# An antibody Fv against a Streptomyces LuxR-family protein

The target was a bacterial regulatory protein of the LuxR family, from Streptomyces.

Target sequence: MLRSSEEIKTAIVKLLSQGYDDKVVAKRLGISLRTFQPHLADIMRRIGARNRLHAGYLLRDLDISHEKAVEQQER

Starting Fv, numbered sequentially along each chain: VH: QVQLVQSGAELKKPGSSVKVSCKASGYTFKSYFINWVKQAPGQGLEWIGRILTGNGDTHYNQDFKDKATLTVDKSTNTAYMELSSLRSEDTAVYYCARGGLSPGLDWGQGTLVTVSS VL: DIQMTQSPSTLSASVGDRVTITCKASENIDNEVSWYQQKPGKAPKLLIYGASNLQTGVPSRFSGSGSGTDFTLTISSLQPDDFATYYCGQDYKLPFTFGQGTKVEVK

This is the structural model for those sequences.
């Protein structure tokens, strides 16, 4: 199955939230850094982040998926 | 199941203020924005702003930054919007909505605020 | 701010009709459009996100398409439950903005 842009963005946020560098995240996702960077820019624009530190602050707990919360109640 | 339950209708005089509540359940409250949306009678939707409930960070539509103040009480899973200096054009239904990247994943039932001289 | 222009404003249709609603953004927003349904006295309900992704629990007769500035919501065969007002909204950048709505009413 093709991985959607939304699925890639969700994976990026998850891995960055675990403290991995951009290059490591791109490698783990099987994408180039040049493919990674536009997705990250889109995330930062949509969450209203002014810089990477602010993005980290907003993304620490933010769930960007469209899945229903019933599937996430185990925490 | 996700629920957002808003406080009841308000009838206010011009110049007063109102605080609308939005109590959330059925999901991890701290992991999402709560967005606020205005719908004047017979009109469309206008985004007011949002608050990230986990840390209190806010974004406002410039048109509302001197009108609306967004807060959250994490101990009760409740978001609040206060509207100040009410005028007749503030008469509307106000919705809260859970959001991630998109603002309207789940919506409260709406709160009618009527401002009448 | 990004303006979302929706057409038509009102649409009269019968059960079984194919319904198409369009939304145009004032600048490129990639595919960051959501579609909402609202019935009188009720809150909006998310139907489509990311221009073409069907939200969980939404009937498959709803579909979305488009990218860049031009977007379409299609109802393949209108049902009685589908008479409502429909809004597009852009999720591309702050402030989020909505189209003015399309009322789909019984013919």
């Amino acid at each position: 199955m093709l991985r959607s842009s939304e699925e890639i963005k969700t994976a990026i946020v998850k891995l960055l939230s675990q403290g991995y560098d951009d290059k490591v995240v791109a490698k783990r996702l099987g994408i180039s850094l040049r493919t990674f960077q536009p997705h990250l820019a889109d995330i930062m624009r949509r969450i209203g982040a002014r810089n990477r530190l602010h993005a980290g602050y907003l993304l620490r707990d933010l769930d960007i998926s469209h899945e229903k919360a019933v599937e996430q109640q185990e925490r | 199941q996700v629920q957002l339950v808003q406080s009841g209708a308000e009838l206010k005089k011009p110049g007063s203020s109102v605080k609308v509540s939005c109590k959330a359940s059925g999901y991890t409250f701290k992991s999402y924005f709560i967005n606020w949306v205005k719908q004047a009678p017979g009109q469309g939707l206008e985004w007011i702003g949002r608050i990230l409930t986990g840390n209190g960070d806010t974004h406002y539509n410039q048109d509302f930054k001197d009108k609306a103040t967004l807060t959250v009480d994490k101990s009760t899973n409740t978001a609040y919007m206060e509207l100040s200096s009410l005028r007749s054009e503030d008469t509307a239904v106000y919705y809260c909505a859970r959001g991630g990247l998109s603002p309207g994943l789940d919506w409260g039932q709406g709160t009618l605020v009527t401002v009448s001289s | 701010d990004i303006q979302m222009t929706q057409s038509p404003s009102t649409l009269s249709a019968s059960v079984g009709d194919r319904v198409t609603i369009t939304c145009k953004a004032s600048e490129n927003i990639d595919n960051e459009v959501s579609w909402y349904q609202q019935k009188p006295g009720k809150a909006p309900k998310l139907l489509i996100y990311g221009a073409s992704n069907l939200q969980t629990g939404v009937p498959s007769r709803f579909s979305g398409s488009g990218s860049g500035t031009d977007f379409t919501l299609t109802i393949s065969s209108l049902q009685p439950d589908d008479f409502a007002t429909y809004y597009c909204g852009q999720d591309y950048k702050l402030p989020f903005t909505f189209g003015q709505g399309t009322k789909v009413e019984v013919k």

Every structure here was modelled, and every binding outcome was a prediction drawn from those models rather than a measurement.

## Heavy CDR3 and the light-chain loops

Step 1, heavy G100S, ranked higher than the starting design and became the template, the design on which further edits were made. The glycine had only grazed target Leu62 and Asp63, whereas serine hydrogen-bonded to the Asp63 backbone. The pose shifted and some contacts were lost, including hydrogen bonds from heavy Ser31 to target Asp61 and from heavy Ser102 to target His66. A small hydroxyl anchoring the target's loop plausibly outweighed those losses.

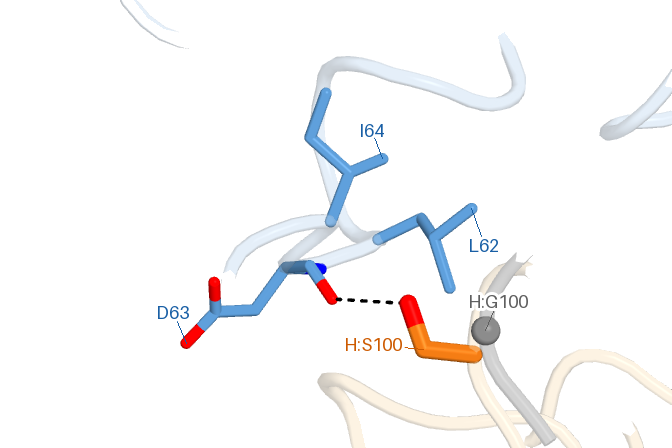
Heavy G100S, with the old residue in gray, the new one in orange, and target Leu62, Asp63 and Ile64 in blue. Only one of the repeated predictions is pictured each time, with dashes for its possible hydrogen bonds; the discussion ignores those that don't recur across predictions.

In step 2, heavy R98Y was predicted to bind far worse than the template. The arginine had made only glancing contact with target Val70, yet the tyrosine variant could not be placed reliably on the target. So faint a contact did not explain the drop; the arginine may have helped shape the base of heavy CDR3.

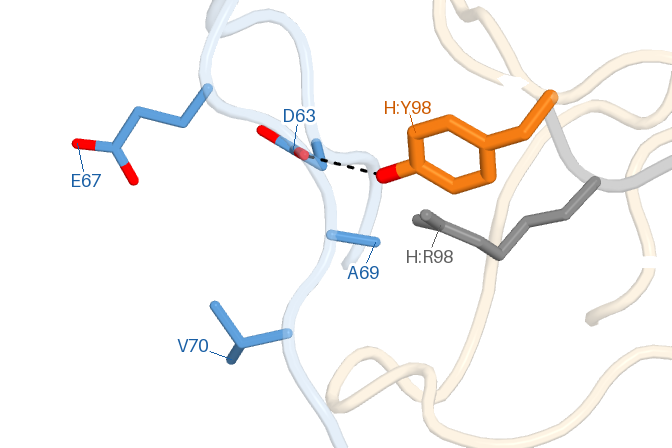
Heavy R98Y with target Asp63, Glu67, Ala69 and Val70.

Step 3 combined heavy R50E + light Y92V + light K93Y and ranked far lower. In the template, heavy Arg50 hydrogen-bonded to the backbone of target Arg46 and Ile47. Light Tyr92 and Lys93 both rested against target Arg45, with the Tyr92 backbone adding a hydrogen bond. The variant gave no dependable complex, and this step alone could not divide the blame.

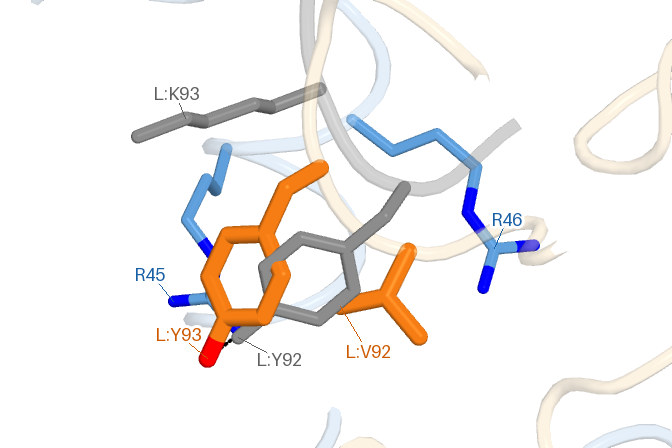
Light Y92V + K93Y beside target Arg45 and Arg46.

Heavy L101K, in step 4, was expected to reduce affinity sharply. Leucine had nestled against target Arg46 and Ile64, and with lysine the binding geometry became uncertain. Trading a branched hydrocarbon for a positive charge probably suited neither the nonpolar isoleucine nor the similarly charged arginine.

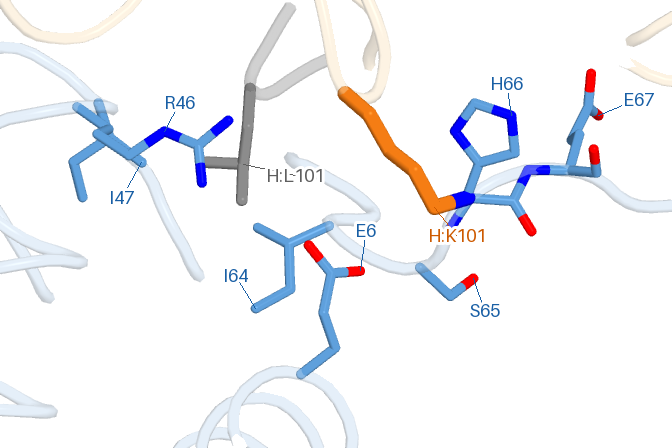
Heavy L101K, laid onto the template's pose, among target residues including Arg46, Ile47, Ile64 and His66.

Step 5, light Y92F, ranked about level with the template and was not kept. Phenylalanine preserved both the packing against target Arg45 and the hydrogen bond to it, which came from the binder's backbone. The tyrosine hydroxyl therefore seemed to add little.

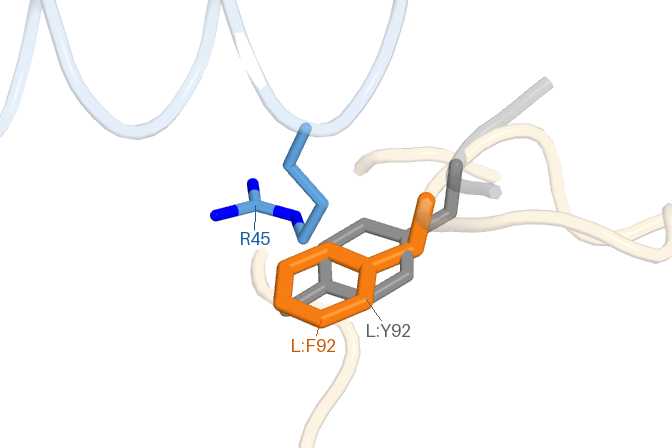
Light Y92F next to target Arg45.

## Heavy CDR2 and the light-chain flank

Step 6, heavy N55V + heavy S100G + light E32S, left predicted binding about the same, and the template stood. Heavy Val55 lay against target Tyr57 as asparagine had. Heavy Gly100 gave up the hydrogen bond to target Asp63, while light Ser32 shed both a salt bridge to target Arg46 and a repulsive approach to Asp42.

Elsewhere, heavy Lys30 and Ser31 gained contacts with target Asp61, and heavy His59 let go of target Gly48. Since serine at heavy 100 had helped on its own, the other edits may have offset its removal.

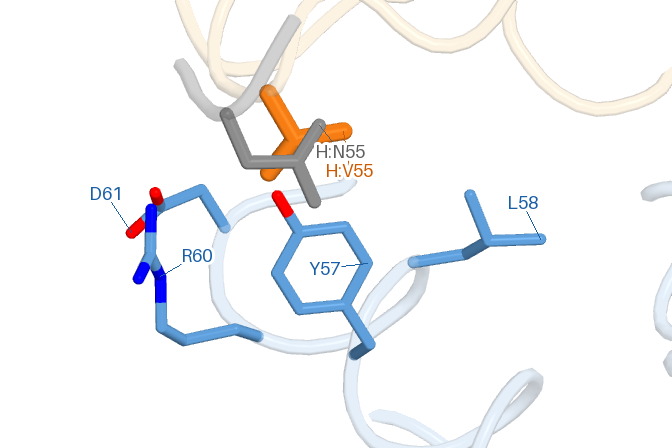
Heavy N55V with target Tyr57, Leu58, Arg60 and Asp61.

With heavy L52Y, step 7 was predicted to bind worse. Leucine had fitted against target Leu58 and Leu62, and the tyrosine variant had no well-defined placement. This aliphatic patch may have lacked room for a rigid ring with a polar tip.

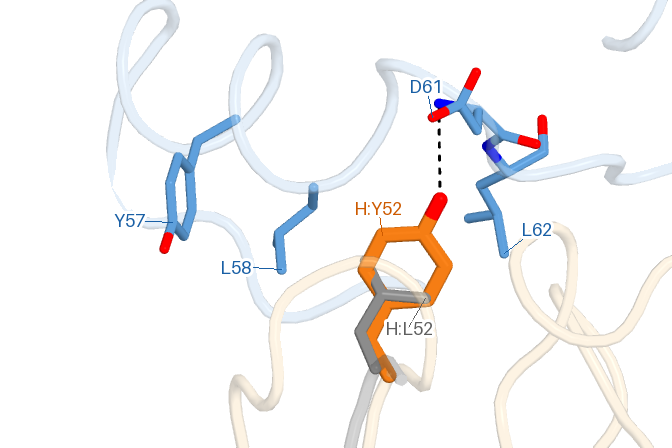
Heavy L52Y near target Tyr57, Leu58, Asp61 and Leu62.

The framework edit of step 8, light Y49I, made no real difference to the ranking and was left behind. Tyrosine had leaned on target His66, whereas isoleucine merely brushed Glu67. The pose moved and heavy Lys30 gained a salt bridge to target Asp61, possibly compensating for the lost ring contact.

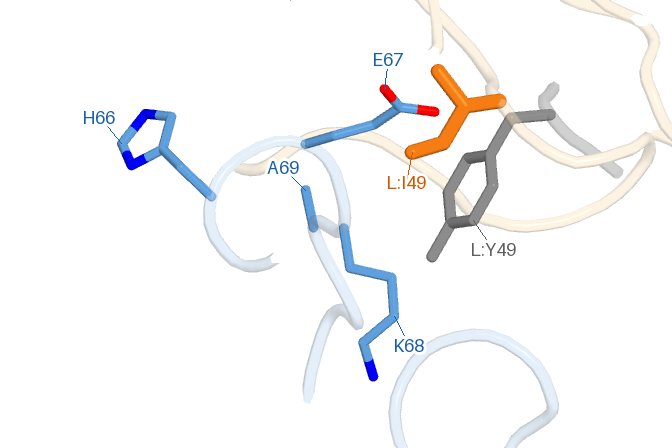
Light Y49I with target His66, Glu67, Lys68 and Ala69.

Step 9 made heavy R50E alone, and it ranked far lower. Arginine can donate hydrogen bonds to backbone carbonyls, the likely basis of its hold on target Arg46 and Ile47; a glutamate carboxylate cannot. No trustworthy complex emerged. This edit could thus have accounted for the drop in step 3, although that did not show the two light-chain edits to be harmless.

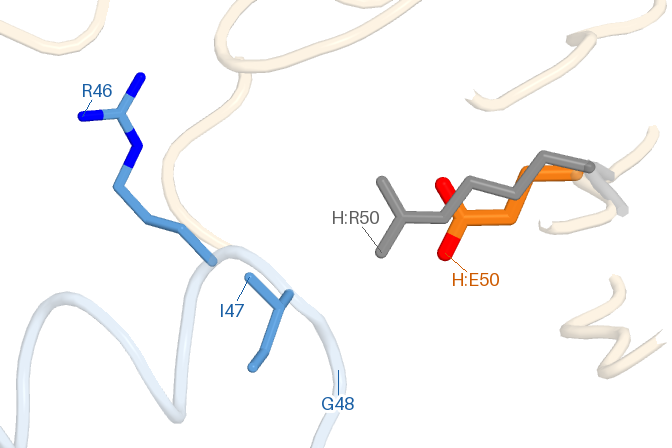
Heavy R50E, laid onto the template's pose, beside target Arg46, Ile47 and Gly48.

In step 10, light E32Y was expected to enhance affinity greatly, and it entered the template. Glutamate had formed a salt bridge with target Arg46 but also sat close to the negative charge of Asp42. Tyrosine hydrogen-bonded to Asp42 and lay against both residues, while light Asp91 gained a salt bridge to Arg46.

The likely benefit was that a repulsion became a hydrogen bond while target Arg46 still had an acidic partner. Serine in step 6 had also removed the charge but made little contact, although its companion edits blurred that comparison.

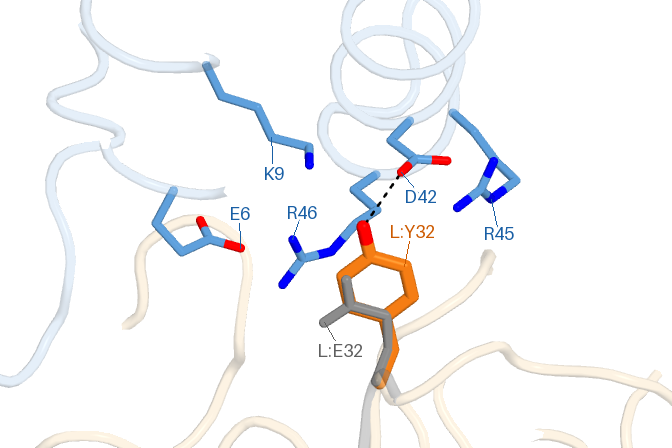
Light E32Y among target Glu6, Lys9, Asp42, Arg45 and Arg46.

Step 11 repeated heavy R50E on the new template, and predicted binding was again far worse. As before, the edit removed the side chain that bonded to the backbone of target Arg46 and Ile47, and the model could not settle on a complex. The new light-chain contacts around Arg46 apparently could not substitute for it.

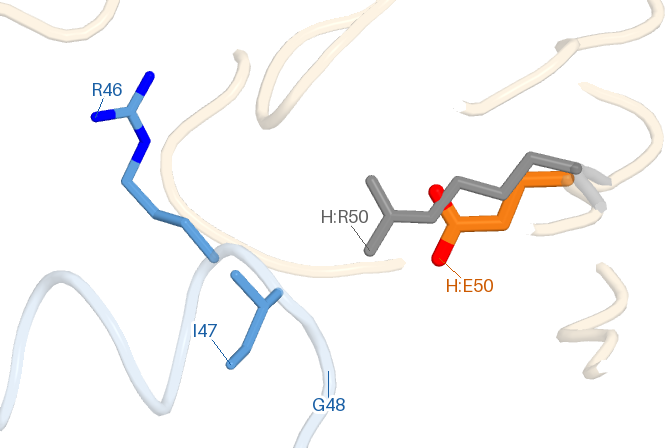
Heavy R50E, overlaid on the updated template's pose, with target Arg46, Ile47 and Gly48.

## The heavy-chain loops along target His54 to Asp63

Heavy Y32V ranked far below the template in step 12. This CDR1 tyrosine had both pressed against target Asp63 and hydrogen-bonded to it, and the valine variant could not be positioned with any certainty. Short and without a hydroxyl, valine probably could do neither job.

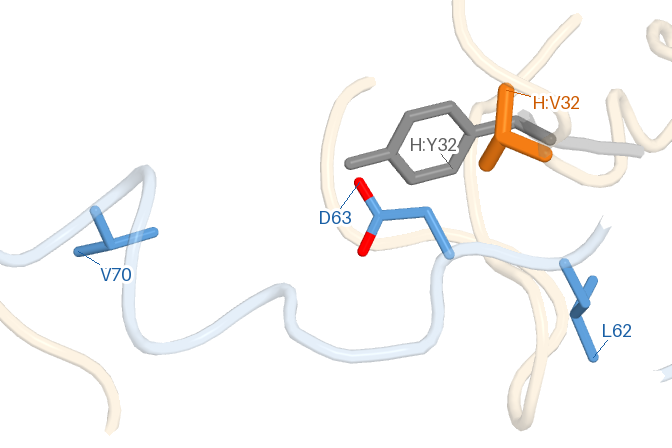
Heavy Y32V with target Leu62, Asp63 and Val70.

Step 13, heavy S100L, was predicted to bind much worse. Leucine had no side-chain group to replace serine's hydrogen bond to the target Asp63 backbone, and no reliable arrangement was found. Glycine had lacked that bond too and still supported a complex, so crowding by the larger side chain was a likely additional cause.

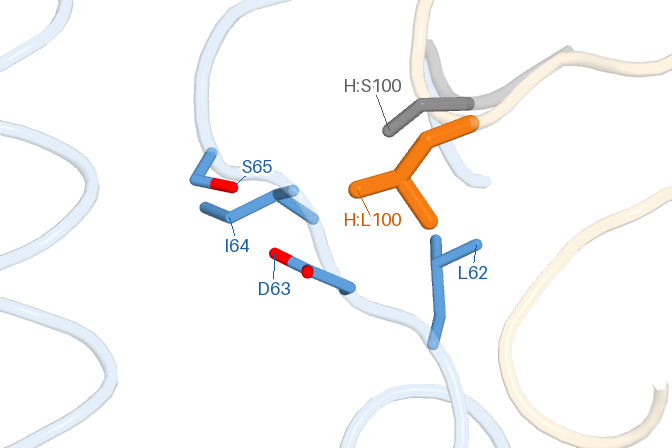
Heavy S100L, laid onto the template's pose, along target Leu62 to Ser65.

Heavy D57E ranked higher in step 14 and was carried forward. Glutamate kept aspartate's hydrogen bond to target His54 and its contact with Leu58, but no longer lay against Tyr57. Heavy His59 also lost its hold on target Gly48. The contacts did not account for the gain, though the extra methylene may have allowed a more relaxed reach to His54.

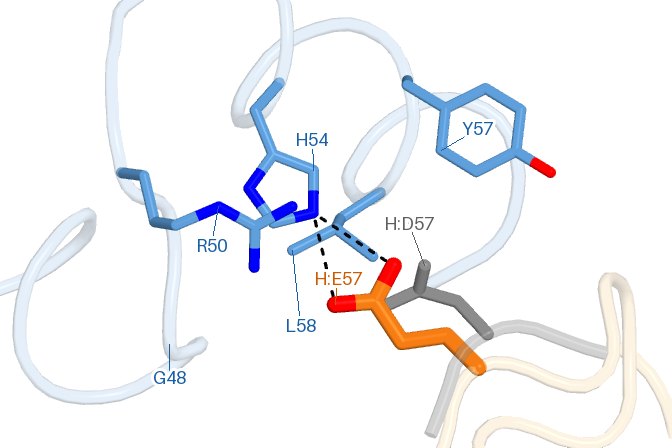
Heavy D57E with target residues including Gly48, His54, Tyr57 and Leu58.

## Around target Leu62 and His66

Step 15, heavy G26K + heavy F33Q + light Y49F, was expected to reduce affinity severely. Heavy Gly26 had made no consistent target contact, heavy Phe33 had covered target Leu62, and light Tyr49 had rested on target His66. The variant's placement was unresolved. A polar glutamine facing Leu62 was one plausible cause and a loop distorted by losing glycine was another, but none of the edits was tested alone.

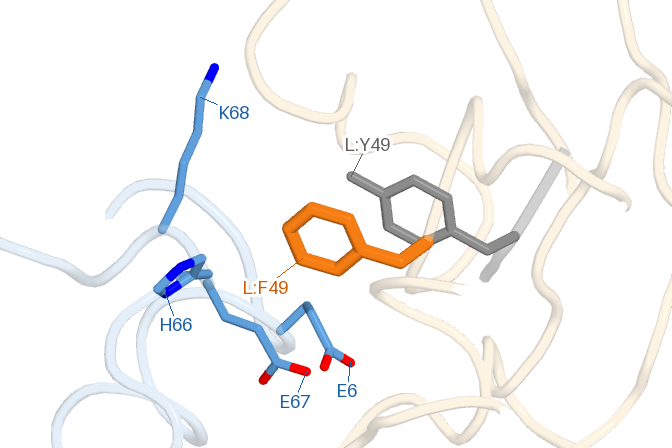
Light Y49F with target Glu6, His66, Glu67 and Lys68.

In step 16, heavy F33I + N55V + L105Y was predicted to bind better and became the template. Isoleucine kept a nonpolar contact with target Leu62, and valine kept the contact with target Tyr57. Tyrosine settled against target His66, which the leucine had only skimmed. Heavy Lys30 and Ser31 regained their bonds to target Asp61, while heavy Leu52 drew away from Leu62.

The fuller contact with His66 was an appealing explanation, but the credit belonged to the set. The same Asp61 contacts had appeared in step 6, which also included heavy N55V, though neither step isolated it.

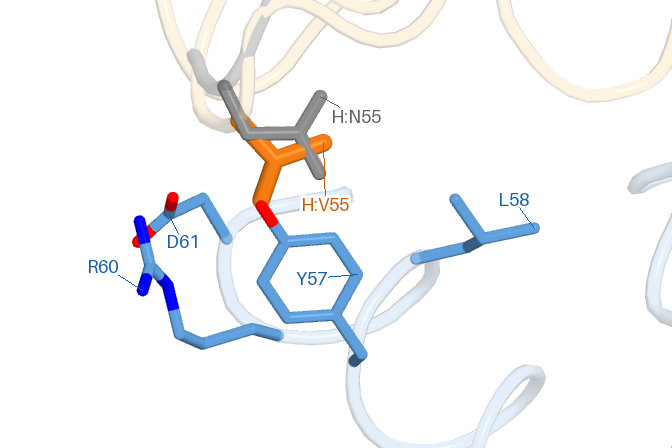
Heavy N55V beside target Tyr57, Leu58, Arg60 and Asp61.

Heavy Y32V + G54H + Y105K ranked far lower in step 17. Valine lost tyrosine's grip on target Asp63 and only grazed Leu62. Histidine, replacing a glycine that had scarcely reached the target, hydrogen-bonded to the backbone of target Leu58 and Arg60 and lay against Leu62. Lysine stayed on target His66 and added a bond to the Ser65 backbone.

In the shifted pose, heavy Arg50 and Ser100 gained contacts, but heavy Lys30 parted from target Asp61 and heavy Ser31 lost its backbone bond to Asp63. The new contacts apparently could not repay the disruption of heavy CDR1. Step 12 made Y32V the leading suspect.

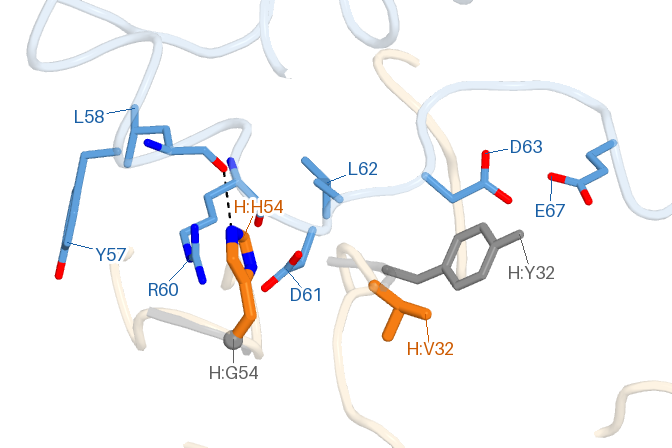
Heavy G54H + Y32V with target residues including Leu58, Arg60, Leu62 and Asp63.

Step 18, heavy K30N + L101E + D106Y, was predicted to bind far worse. Asparagine lost lysine's salt bridge to target Asp61. Glutamate hydrogen-bonded to target His66 but abandoned leucine's packing against Arg46, Ile47 and Ile64. Tyrosine removed a negative charge near target Glu67 while hardly touching it.

The pose changed, with heavy Ser100 and Ser102 losing their hydrogen bonds and heavy Leu52 leaving target Ile47. Together with step 4, this suggested that heavy 101 tolerated neither charge, although the glutamate's effect was not isolated.

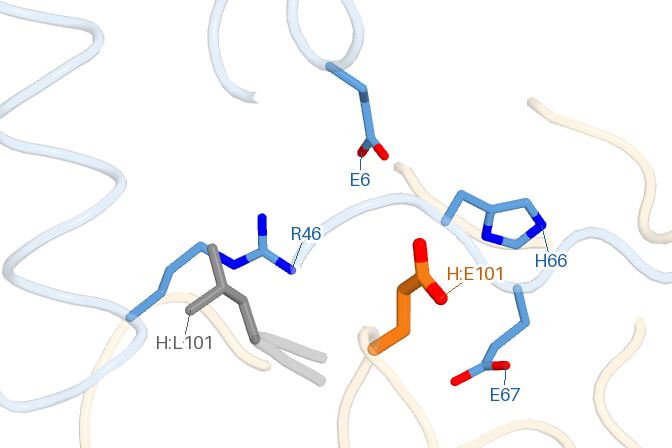
Heavy L101E, with the old binder laid onto the new pose, near target Glu6, Arg46, His66 and Glu67.

## The whole interface

The best design was the template from step 16, carrying heavy F33I + N55V + D57E + G100S + L105Y and light E32Y. It ranked far higher than the start, and its interface was modelled with confidence.

Final Fv: VH: QVQLVQSGAELKKPGSSVKVSCKASGYTFKSYIINWVKQAPGQGLEWIGRILTGVGETHYNQDFKDKATLTVDKSTNTAYMELSSLRSEDTAVYYCARGSLSPGYDWGQGTLVTVSS VL: DIQMTQSPSTLSASVGDRVTITCKASENIDNYVSWYQQKPGKAPKLLIYGASNLQTGVPSRFSGSGSGTDFTLTISSLQPDDFATYYCGQDYKLPFTFGQGTKVEVK

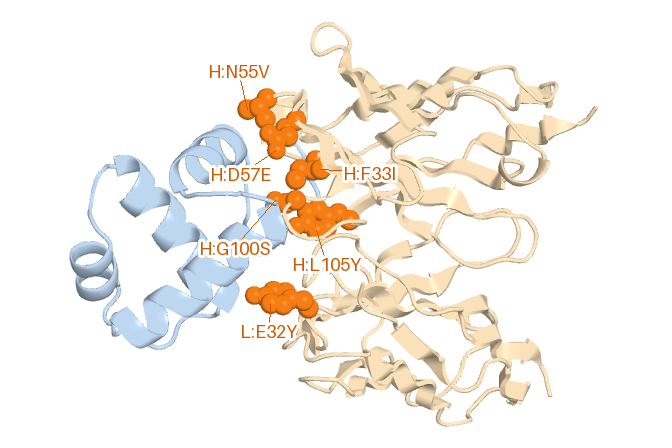
The final complex, with the target in pale blue, the binder in pale orange, and side chains that differ from the start as orange spheres.

Along the target helix from Asp42 to Ile47, the predictions favored tyrosine at light 32 to meet both Asp42 and Arg46, with light Asp91 supplying the countercharge. They also favored arginine at heavy 50 to bond to the target backbone and a nonpolar leucine at heavy 101. At light 92, either tyrosine or phenylalanine served against target Arg45.

From target His54 to Glu67, they favored glutamate at heavy 57 for His54, leucine at heavy 52 for Leu58, and a hydrophobic residue at heavy 33 for Leu62. Target Asp63 was best met by tyrosine at heavy 32 and a small hydrogen-bonding serine at heavy 100. Heavy Lys30 and Arg98 paired with target Asp61 and Glu67 in the final model. Heavy Ile33, Val55 and Tyr105 were favored as a group.

The predictions argued against an acid at heavy 50 or light 32, a charge at heavy 101, added bulk at heavy 52 or 100, valine at heavy 32, and tyrosine at heavy 98. Overall, they favored designs that relieved the repulsion at target Asp42 while preserving the hold on Arg46, Ile47 and Asp63.